The starting design is a 74-residue minibinder that lays its second strand alongside a strand of its target, a HAD family hydrolase from Synergistaceae (possibly one domain of it). All structures and binding effects described here are computed, not measured.

Target sequence: MIKLFAMDVDGTLTDGGIYMDGSGNELKRFDVQDGQGIALLLRSGVKVVFISGRYSAPTQQRGDNLKISRCINGTDDKLRDLRSLTAEWGITAAETAYAGDDTPDIECIKWSGVGFAVANAHPSVIACADYVTDRCGGRGAVRECADRIIRLNSGEDR

Starting design: GPVEVFDVSLAEFRAFLEAVFGVPTSQFPIPAPDEEPTEEDLASEFPLSVKDEDGDTILYSYSPRRQKLRRRRQ

This is the structural model for those sequences.
Amino acid sequence: MIKLFAMDVDGTLTDGGIYMDGSGNELKRFDVQDGQGIALLLRSGVKVVFISGRYSAPTQQRGDNLKISRCINGTDDKLRDLRSLTAEWGITAAETAYAGDDTPDIECIKWSGVGFAVANAHPSVIACADYVTDRCGGRGAVRECADRIIRLNSGEDR
Amino acid sequence: GPVEVFDVSLAEFRAFLEAVFGVPTSQFPIPAPDEEPTEEDLASEFPLSVKDEDGDTILYSYSPRRQKLRRRRQ
């Protein structure tokens, strides 16, 4: 049973577009259906976590608005922080799912019991994932991951 | 700070982005002013952080489907 879904933000929850001016102003675009998938997971008792290598106030806003379980916003080592968080909550690697799109995600994908790559991920990420989404990052890929986790936890799609 | 909610059309949000960033909105993931928004455009949410003149952060979020802009001062 998956108890935690952690995910990268830029390129996974977004299409990788970066809209900032260097003066502290920043915009992001998120997919509404991804947000609904996250809400369904939280309602089912699955913890949801964002892990981003770059601090972004819009990322924090998104996490706060969806009421996710933790936002790790600006880490220099995604796997270290994922492992620290799972230890804090008493959740195992086998109970963890992770979604990513680029090479900094590879260690988290391999460590997690269920690894997802989004459709437009780097080829090396796709090669190590258990599942590859049909939809691209920022365009419903995370909703697809959420639906699969719900099915895995219900026993309908093993 | 308290959350304030405003009725804001897509055209008004476009103008707001141009004022904040000082560049045309053709660089942003929103439809052009002469185009009907697609379902993909409507299935978007846009959190935005803005620094005011005092260096304080103002947090916005825009929903094109609902035509609502939310604002919160930190």

Binder Glu45, Pro47 and Ser49 pair, backbone to backbone, with target Phe30, Lys28 and Glu26. Binder Leu17 and Phe21 in the first helix, Phe28 in the following loop, and Phe46 and Leu48 in the second strand gather around target Leu27. In the second helix, binder Glu40 forms a salt bridge with target Arg139. Below, residues belong to the binder unless assigned to the target.

Problem: How do V20L, F21T, F46I and L48S affect the starting design?

Solution: Predicted affinity decreases sharply. Phe21 lay across target Met20, Asp21, Asn25, Glu26 and Leu27, whereas threonine reaches only that asparagine, which Leu20 now just grazes. On the strand, Ile46 loses target Arg29, and Ser48 puts a polar group against target Leu27. Thinner nonpolar packing is the likely cause.

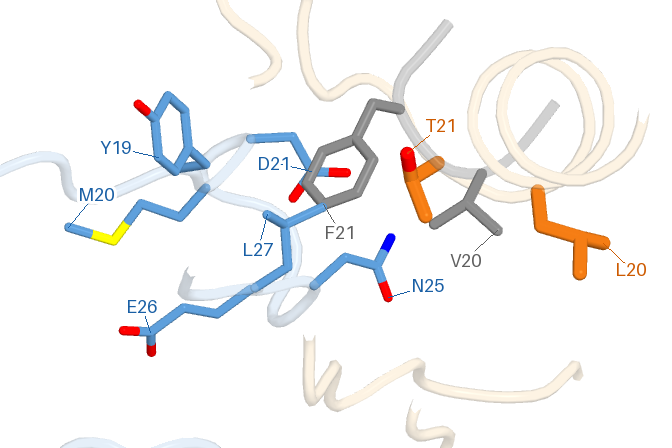
F21T and V20L (old side chains gray, new orange) are shown with target Met20, Asn25 and Leu27 (blue). Throughout, dashed lines are the polar contacts of just the one model drawn; the text counts only contacts that most of the models share.

Problem: What happens when the starting design takes A43G and S44A?

Solution: This design comes out ahead in the prediction and becomes the current lead, carrying both replacements forward. Where the second helix meets the strand, Gly43 keeps the backbone hydrogen bond to target Val32. Ala44 still rests on target Arg29 but lacks serine's hydrogen bond. No new contact explains the gain.

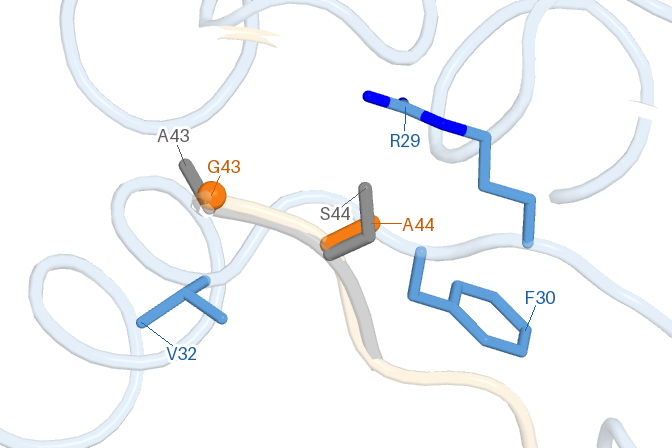
A43G and S44A appear beside target Arg29, Phe30 and Val32.

Problem: How does a design with F46M and L59I compare with the current lead?

Solution: The two are about level by the score, so the lead stays. Met46 touches target Leu27 and Arg29 as phenylalanine did, and Ile59, in the third strand, preserves the contact with target Gln61. A long nonpolar chain can apparently stand in for the ring at 46.

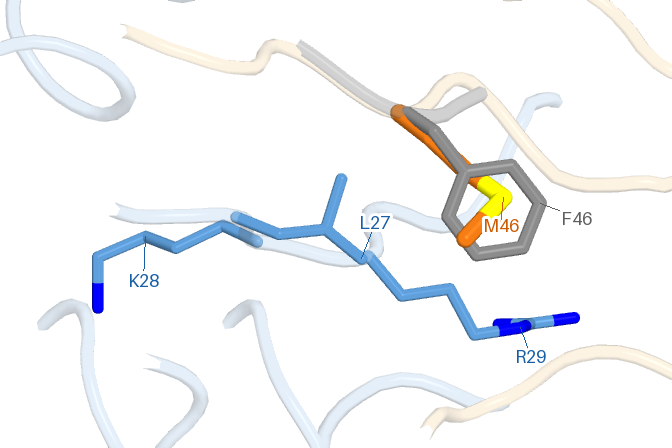
F46M is shown with target Leu27, Lys28 and Arg29.

Problem: What follows from L17I, F21I, P29M and Y60F?

Solution: The design is expected to be a much weaker binder. Ile17 retains target Leu27, but Ile21 touches only target Met20, and Met29 gives up the loop proline's hold on target Tyr19 and Arg29. These losses probably outweigh a backbone hydrogen bond from third-strand Phe60 to target Gln61.

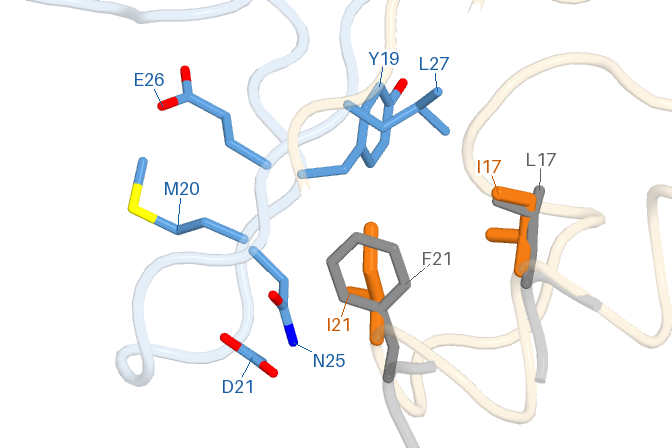
F21I and L17I appear with target Met20, Asn25 and Leu27.

Problem: What do F28S and S49M do?

Solution: Binding becomes far less likely, by the model, and the binder cannot be placed reliably. Phe28 covered target Tyr19 and Leu27, a job for which small, polar serine seems poorly suited. Ser49 paired with target Glu26 through its backbone, and methionine's effect there is unknown.

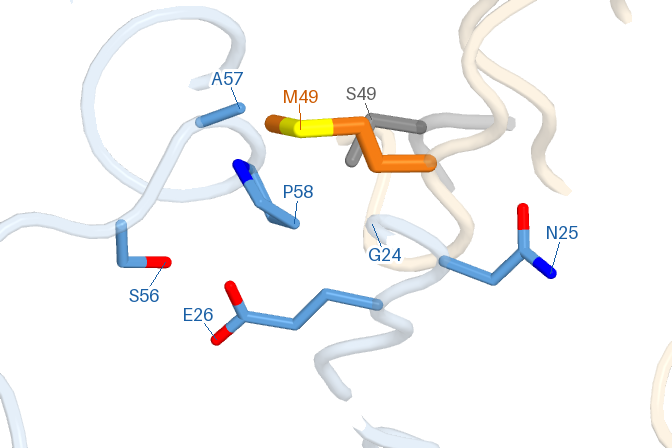
S49M is laid onto the earlier design's pose near target Glu26 and Pro58.

Problem: How does the lead fare with D41W and A44R?

Solution: It falls far behind in the prediction, with no dependable pose. Asp41, in the second helix, brushed target Arg29, and Ala44 sat against it. A bulky ring and another positive charge might crowd or repel that arginine.

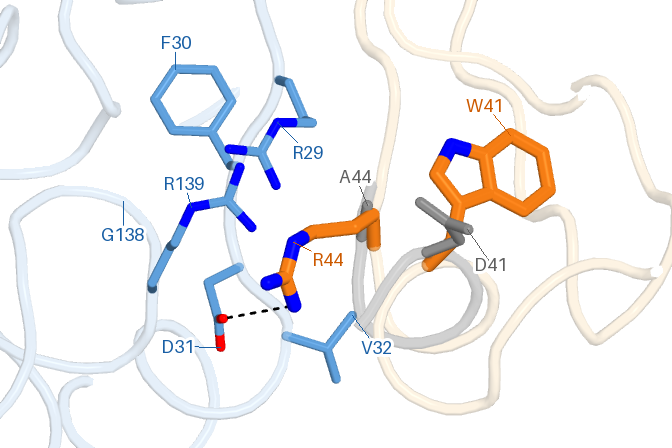
A44R and D41W are shown with target Arg29, Asp31 and Arg139.

Problem: Where do F28M, G43L, F46Y and V50L leave the design?

Solution: It is inferior by the score. Met28 and Tyr46 keep their predecessors' partners, Leu43 adds contact with target Gln33, and Leu50 on the strand settles against target Asn25, which valine only skimmed. The contacts do not account for the decline.

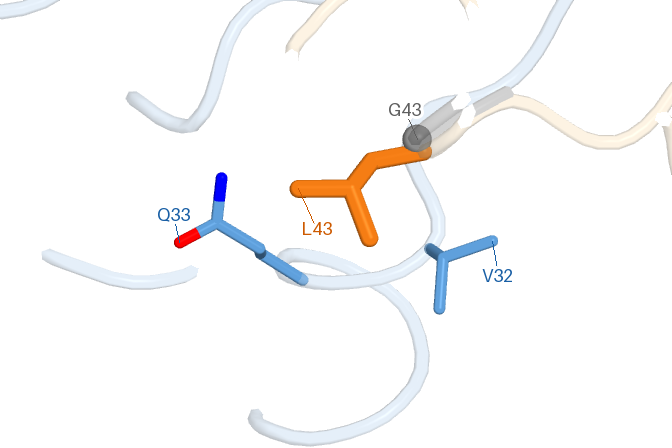
G43L appears beside target Val32 and Gln33.

Problem: What is the effect of D41Q, F46Y, V50I and K51V?

Solution: Predicted affinity decreases greatly, and the binder's position becomes uncertain. Lys51, on the paired strand, lay against target Gly24 with a backbone hydrogen bond to target Asn25, and Phe46 covered target Leu27 and Arg29. Asp41 and Val50 were marginal. No single replacement can be blamed.

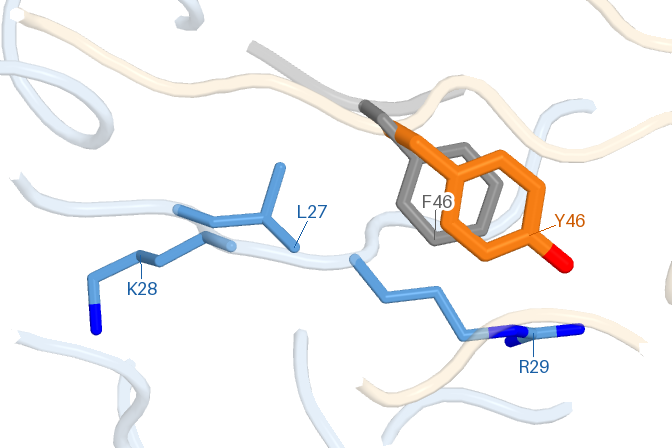
F46Y is overlaid on the earlier design's pose with target Leu27 and Arg29.

Problem: What comes of L17R, F21A, F46T and S61K?

Solution: A much weaker binder is expected, and no trustworthy pose emerges. Leu17, Phe21 and Phe46 supplied nonpolar packing on and near target Leu27, so adding a charge and removing the rings plausibly dismantles that cluster. Ser61, in the third strand, hardly met the target.

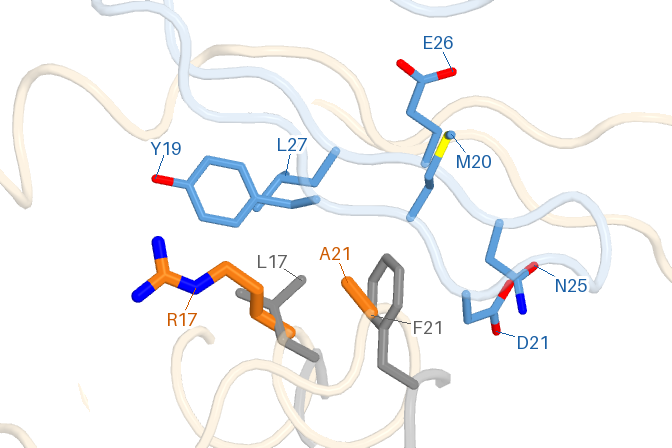
F21A and L17R are laid onto the earlier design's pose by target Met20, Asn25 and Leu27.

Problem: How do F28Y and L48F compare with the lead's residues?

Solution: The design comes out far behind in the prediction. Tyr28 keeps target Tyr19 but leaves target Leu27, which Phe48 still touches. New polar links form to target Gln61 and Arg62, yet the first helix sheds contacts and Pro47 loses its backbone bond to target Lys28. The extra bulk may disturb the strand pairing.

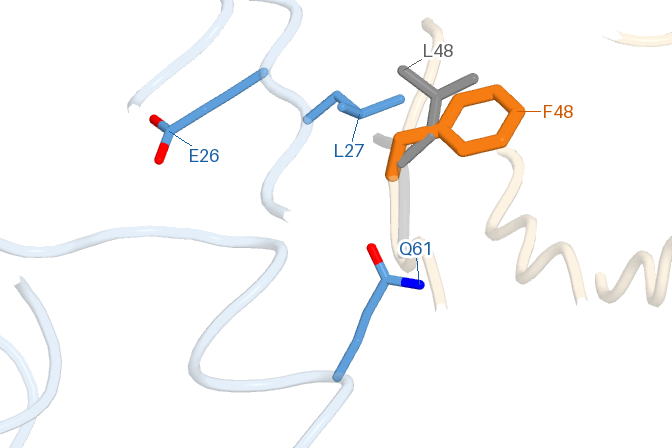
L48F is shown with target Glu26, Leu27 and Gln61.

Problem: What results from T25V, E40D, G43D and P47F?

Solution: Predicted affinity is essentially unchanged, and the lead is retained. Phe47 keeps proline's contacts and extends along a target helix to its Arg62 and Asn65, while the shorter Asp40 loses the salt bridge to target Arg139. The effects may cancel. Asp43 preserves its backbone bond, and loop position 25 still has no lasting contact.

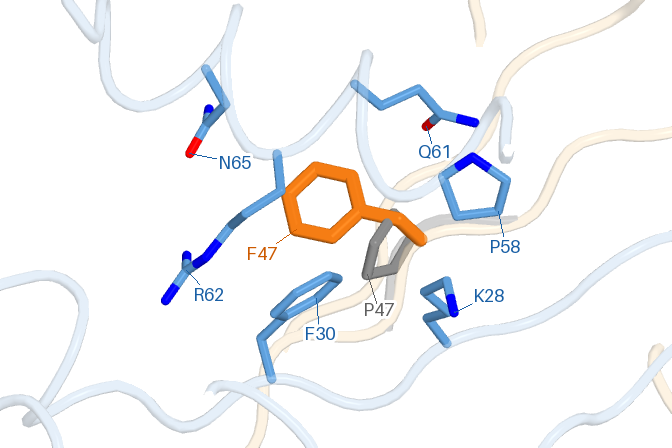
P47F appears with target Phe30, Pro58, Gln61, Arg62 and Asn65.

Problem: What happens with F21L, E40Q, E45G and L48F?

Solution: By the model, the design is far less likely to bind, and its placement is unresolved. It gives up Phe21's broad ring and Glu40's charge, and enlarges the side chain at 48 that met target Leu27. Flexible glycine may also loosen the strand where Glu45 paired with target Phe30.

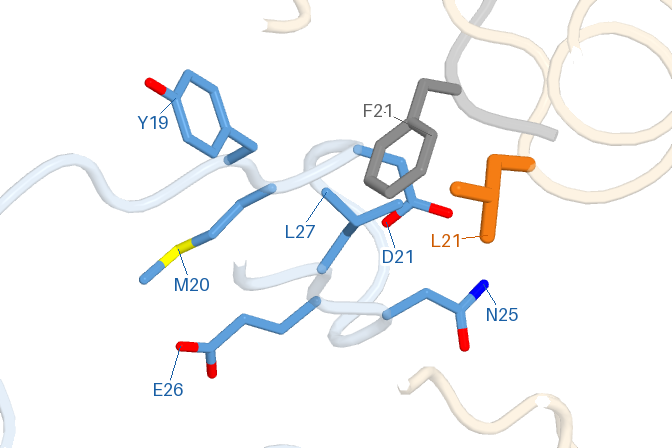
F21L is shown beside target Met20, Asp21 and Asn25.

Problem: How does the lead respond to F21Q and S49K?

Solution: The result is markedly inferior by the score and has no reliable pose. Polar glutamine probably cannot reproduce Phe21's packing on the target loop around its Met20 and Asn25. Lysine, replacing the serine paired with target Glu26, may contribute too.

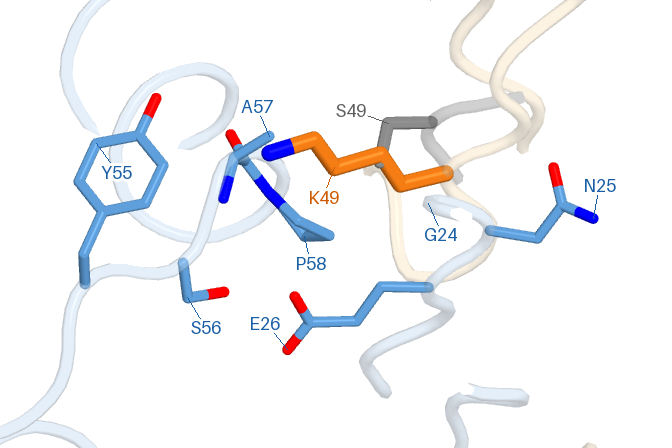
S49K is overlaid on the earlier design's pose near target Glu26 and Pro58.

Problem: What do Q27W, E40D, E45F and L48R bring?

Solution: They bring a large decrease in predicted affinity, leaving the new contacts unknown. Arginine puts a charge where Leu48 met nonpolar target Leu27, and aspartate may again fall short of target Arg139. The roles of the rings at loop position 27 and strand position 45 are unclear.

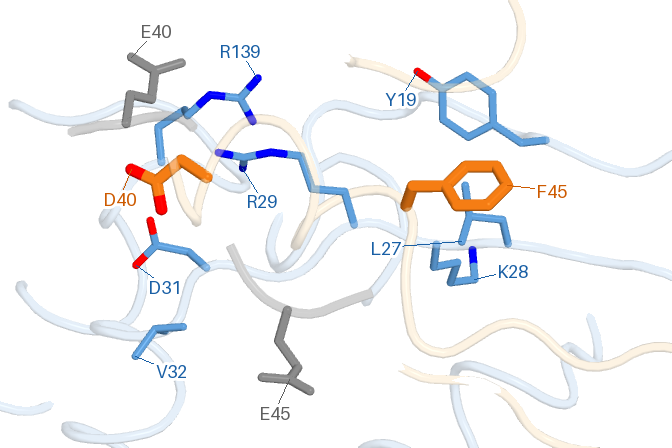
E40D and E45F are laid onto the earlier design's pose with target Lys28, Arg29 and Arg139.

Problem: How does a design with L17V and L48K fare?

Solution: It is expected to bind much more weakly, and no bound arrangement is convincing. Both leucines pressed on target Leu27. Shortening one and charging the other likely spoils that residue's nonpolar surroundings.

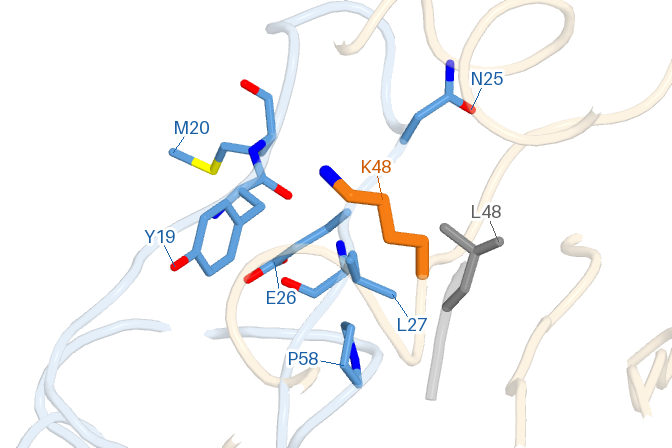
L48K is overlaid on the earlier design's pose beside target Glu26 and Leu27.

Problem: What is the outcome of V23R, Q27D, P47M and Y62F?

Solution: Predicted affinity increases, and all four replacements pass into the current lead. Met47 keeps the backbone bond to target Lys28 and contacts with target Phe30, Pro58 and Gln61, while reaching target Arg62 and Asn65. Ser49 also gains target Pro58. Loop residues Arg23 and Asp27 only skim the target, and third-strand Phe62 makes no consistent contact. Flexible methionine fitting along the target helix is a plausible cause, but it is not isolated, and Phe47 made the same contacts in a design that merely tied.

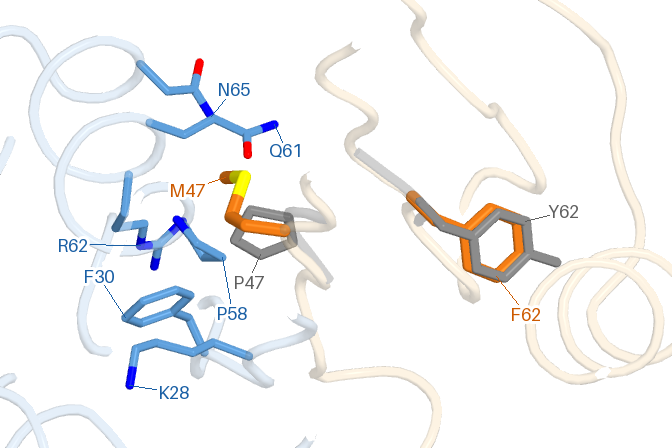
P47M and Y62F are shown with target Phe30, Pro58, Arg62 and Asn65.

Problem: How do D27Q, F28D, E40Q and D41R affect this lead?

Solution: The design lands far behind in the prediction. Asp28 abandons target Tyr19 and Leu27, neutral Gln40 loses the salt bridge to target Arg139, and Pro29 slips off target Arg29. Gln27 and Arg41 find no stable partner. Lost packing and lost charge pairing may both matter.

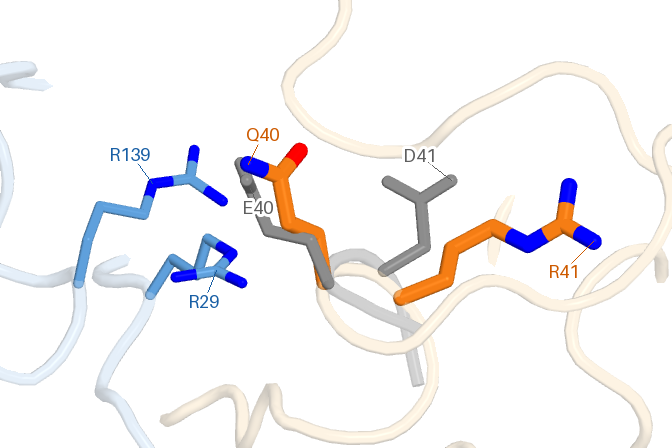
E40Q and D41R appear with target Arg29 and Arg139.

Problem: What follows from F28I, D41S, F46M and V50D?

Solution: The model finds binding much less likely. Ile28 and Met46 both lose target Leu27, while Ser41 and Asp50 offer little contact. Contacts rearrange elsewhere, with Phe13 meeting target Leu27 and Met47 leaving target Phe30. Since Met46 was tolerated earlier, its companions or the combination seem responsible.

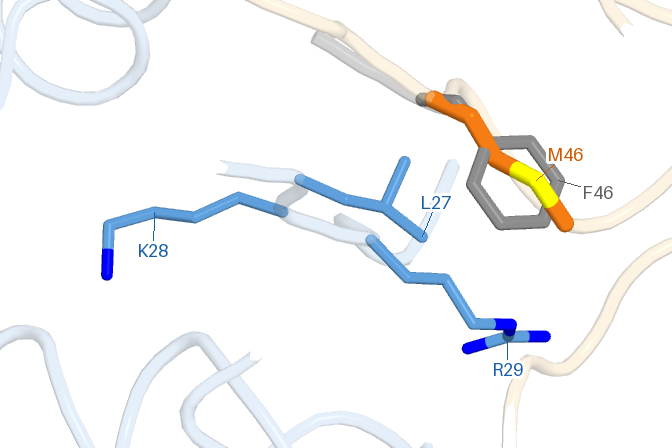
F46M is drawn beside target Leu27, Lys28 and Arg29.

Problem: Where do A44K, L48F, K51A and S61H place the design?

Solution: It is inferior to the lead by the score. Lys44 gains a salt bridge with target Asp31, Phe48 adds target Glu26, Ala51 keeps lysine's contacts, and His61 stays peripheral. However, Glu40 loses its backbone bond to target Arg29 and its packing against target Arg139, which may outweigh the additions.

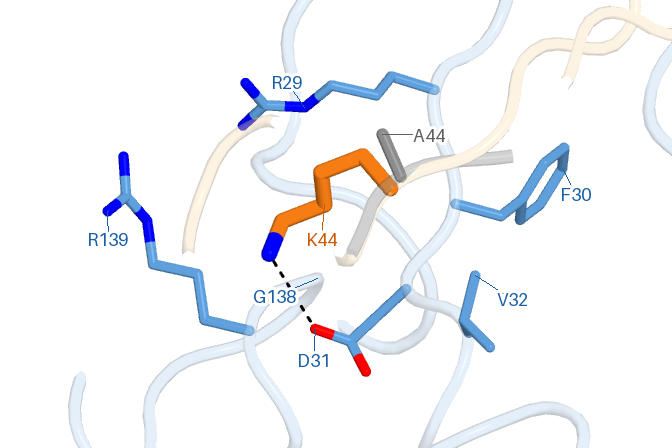
A44K is shown with target Arg29, Asp31 and Arg139.

The best design overall carries V23R, Q27D, A43G, S44A, P47M and Y62F. It comes out ahead of the start in the prediction, with a confidently modelled interface.

Final design: GPVEVFDVSLAEFRAFLEAVFGRPTSDFPIPAPDEEPTEEDLGAEFMLSVKDEDGDTILYSFSPRRQKLRRRRQ

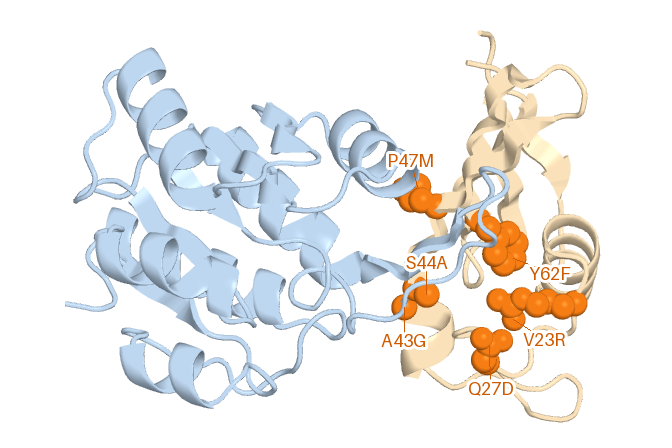
The final complex shows the target in pale blue and the binder in pale orange, with side chains that differ from the start as orange spheres.

For this target, the predictions favor a binder strand whose positions 45, 47 and 49 pair with the backbone of target Phe30, Lys28 and Glu26, beside a nonpolar cluster around target Leu27. That cluster does best with leucine at 17 and 48 and phenylalanine at 21, 28 and 46, though methionine can serve at 46. The predictions also favor glutamate at 40, long enough to reach target Arg139, small residues at 43 and 44, and methionine at 47 against the target helix.

Because replacements came in groups, these preferences are inferences. They argue against shrinking the rings at 21 and 28, putting polar or charged side chains in the cluster, enlarging 44 or 48, and adding peripheral contacts at the expense of strand pairing or Glu40's hold.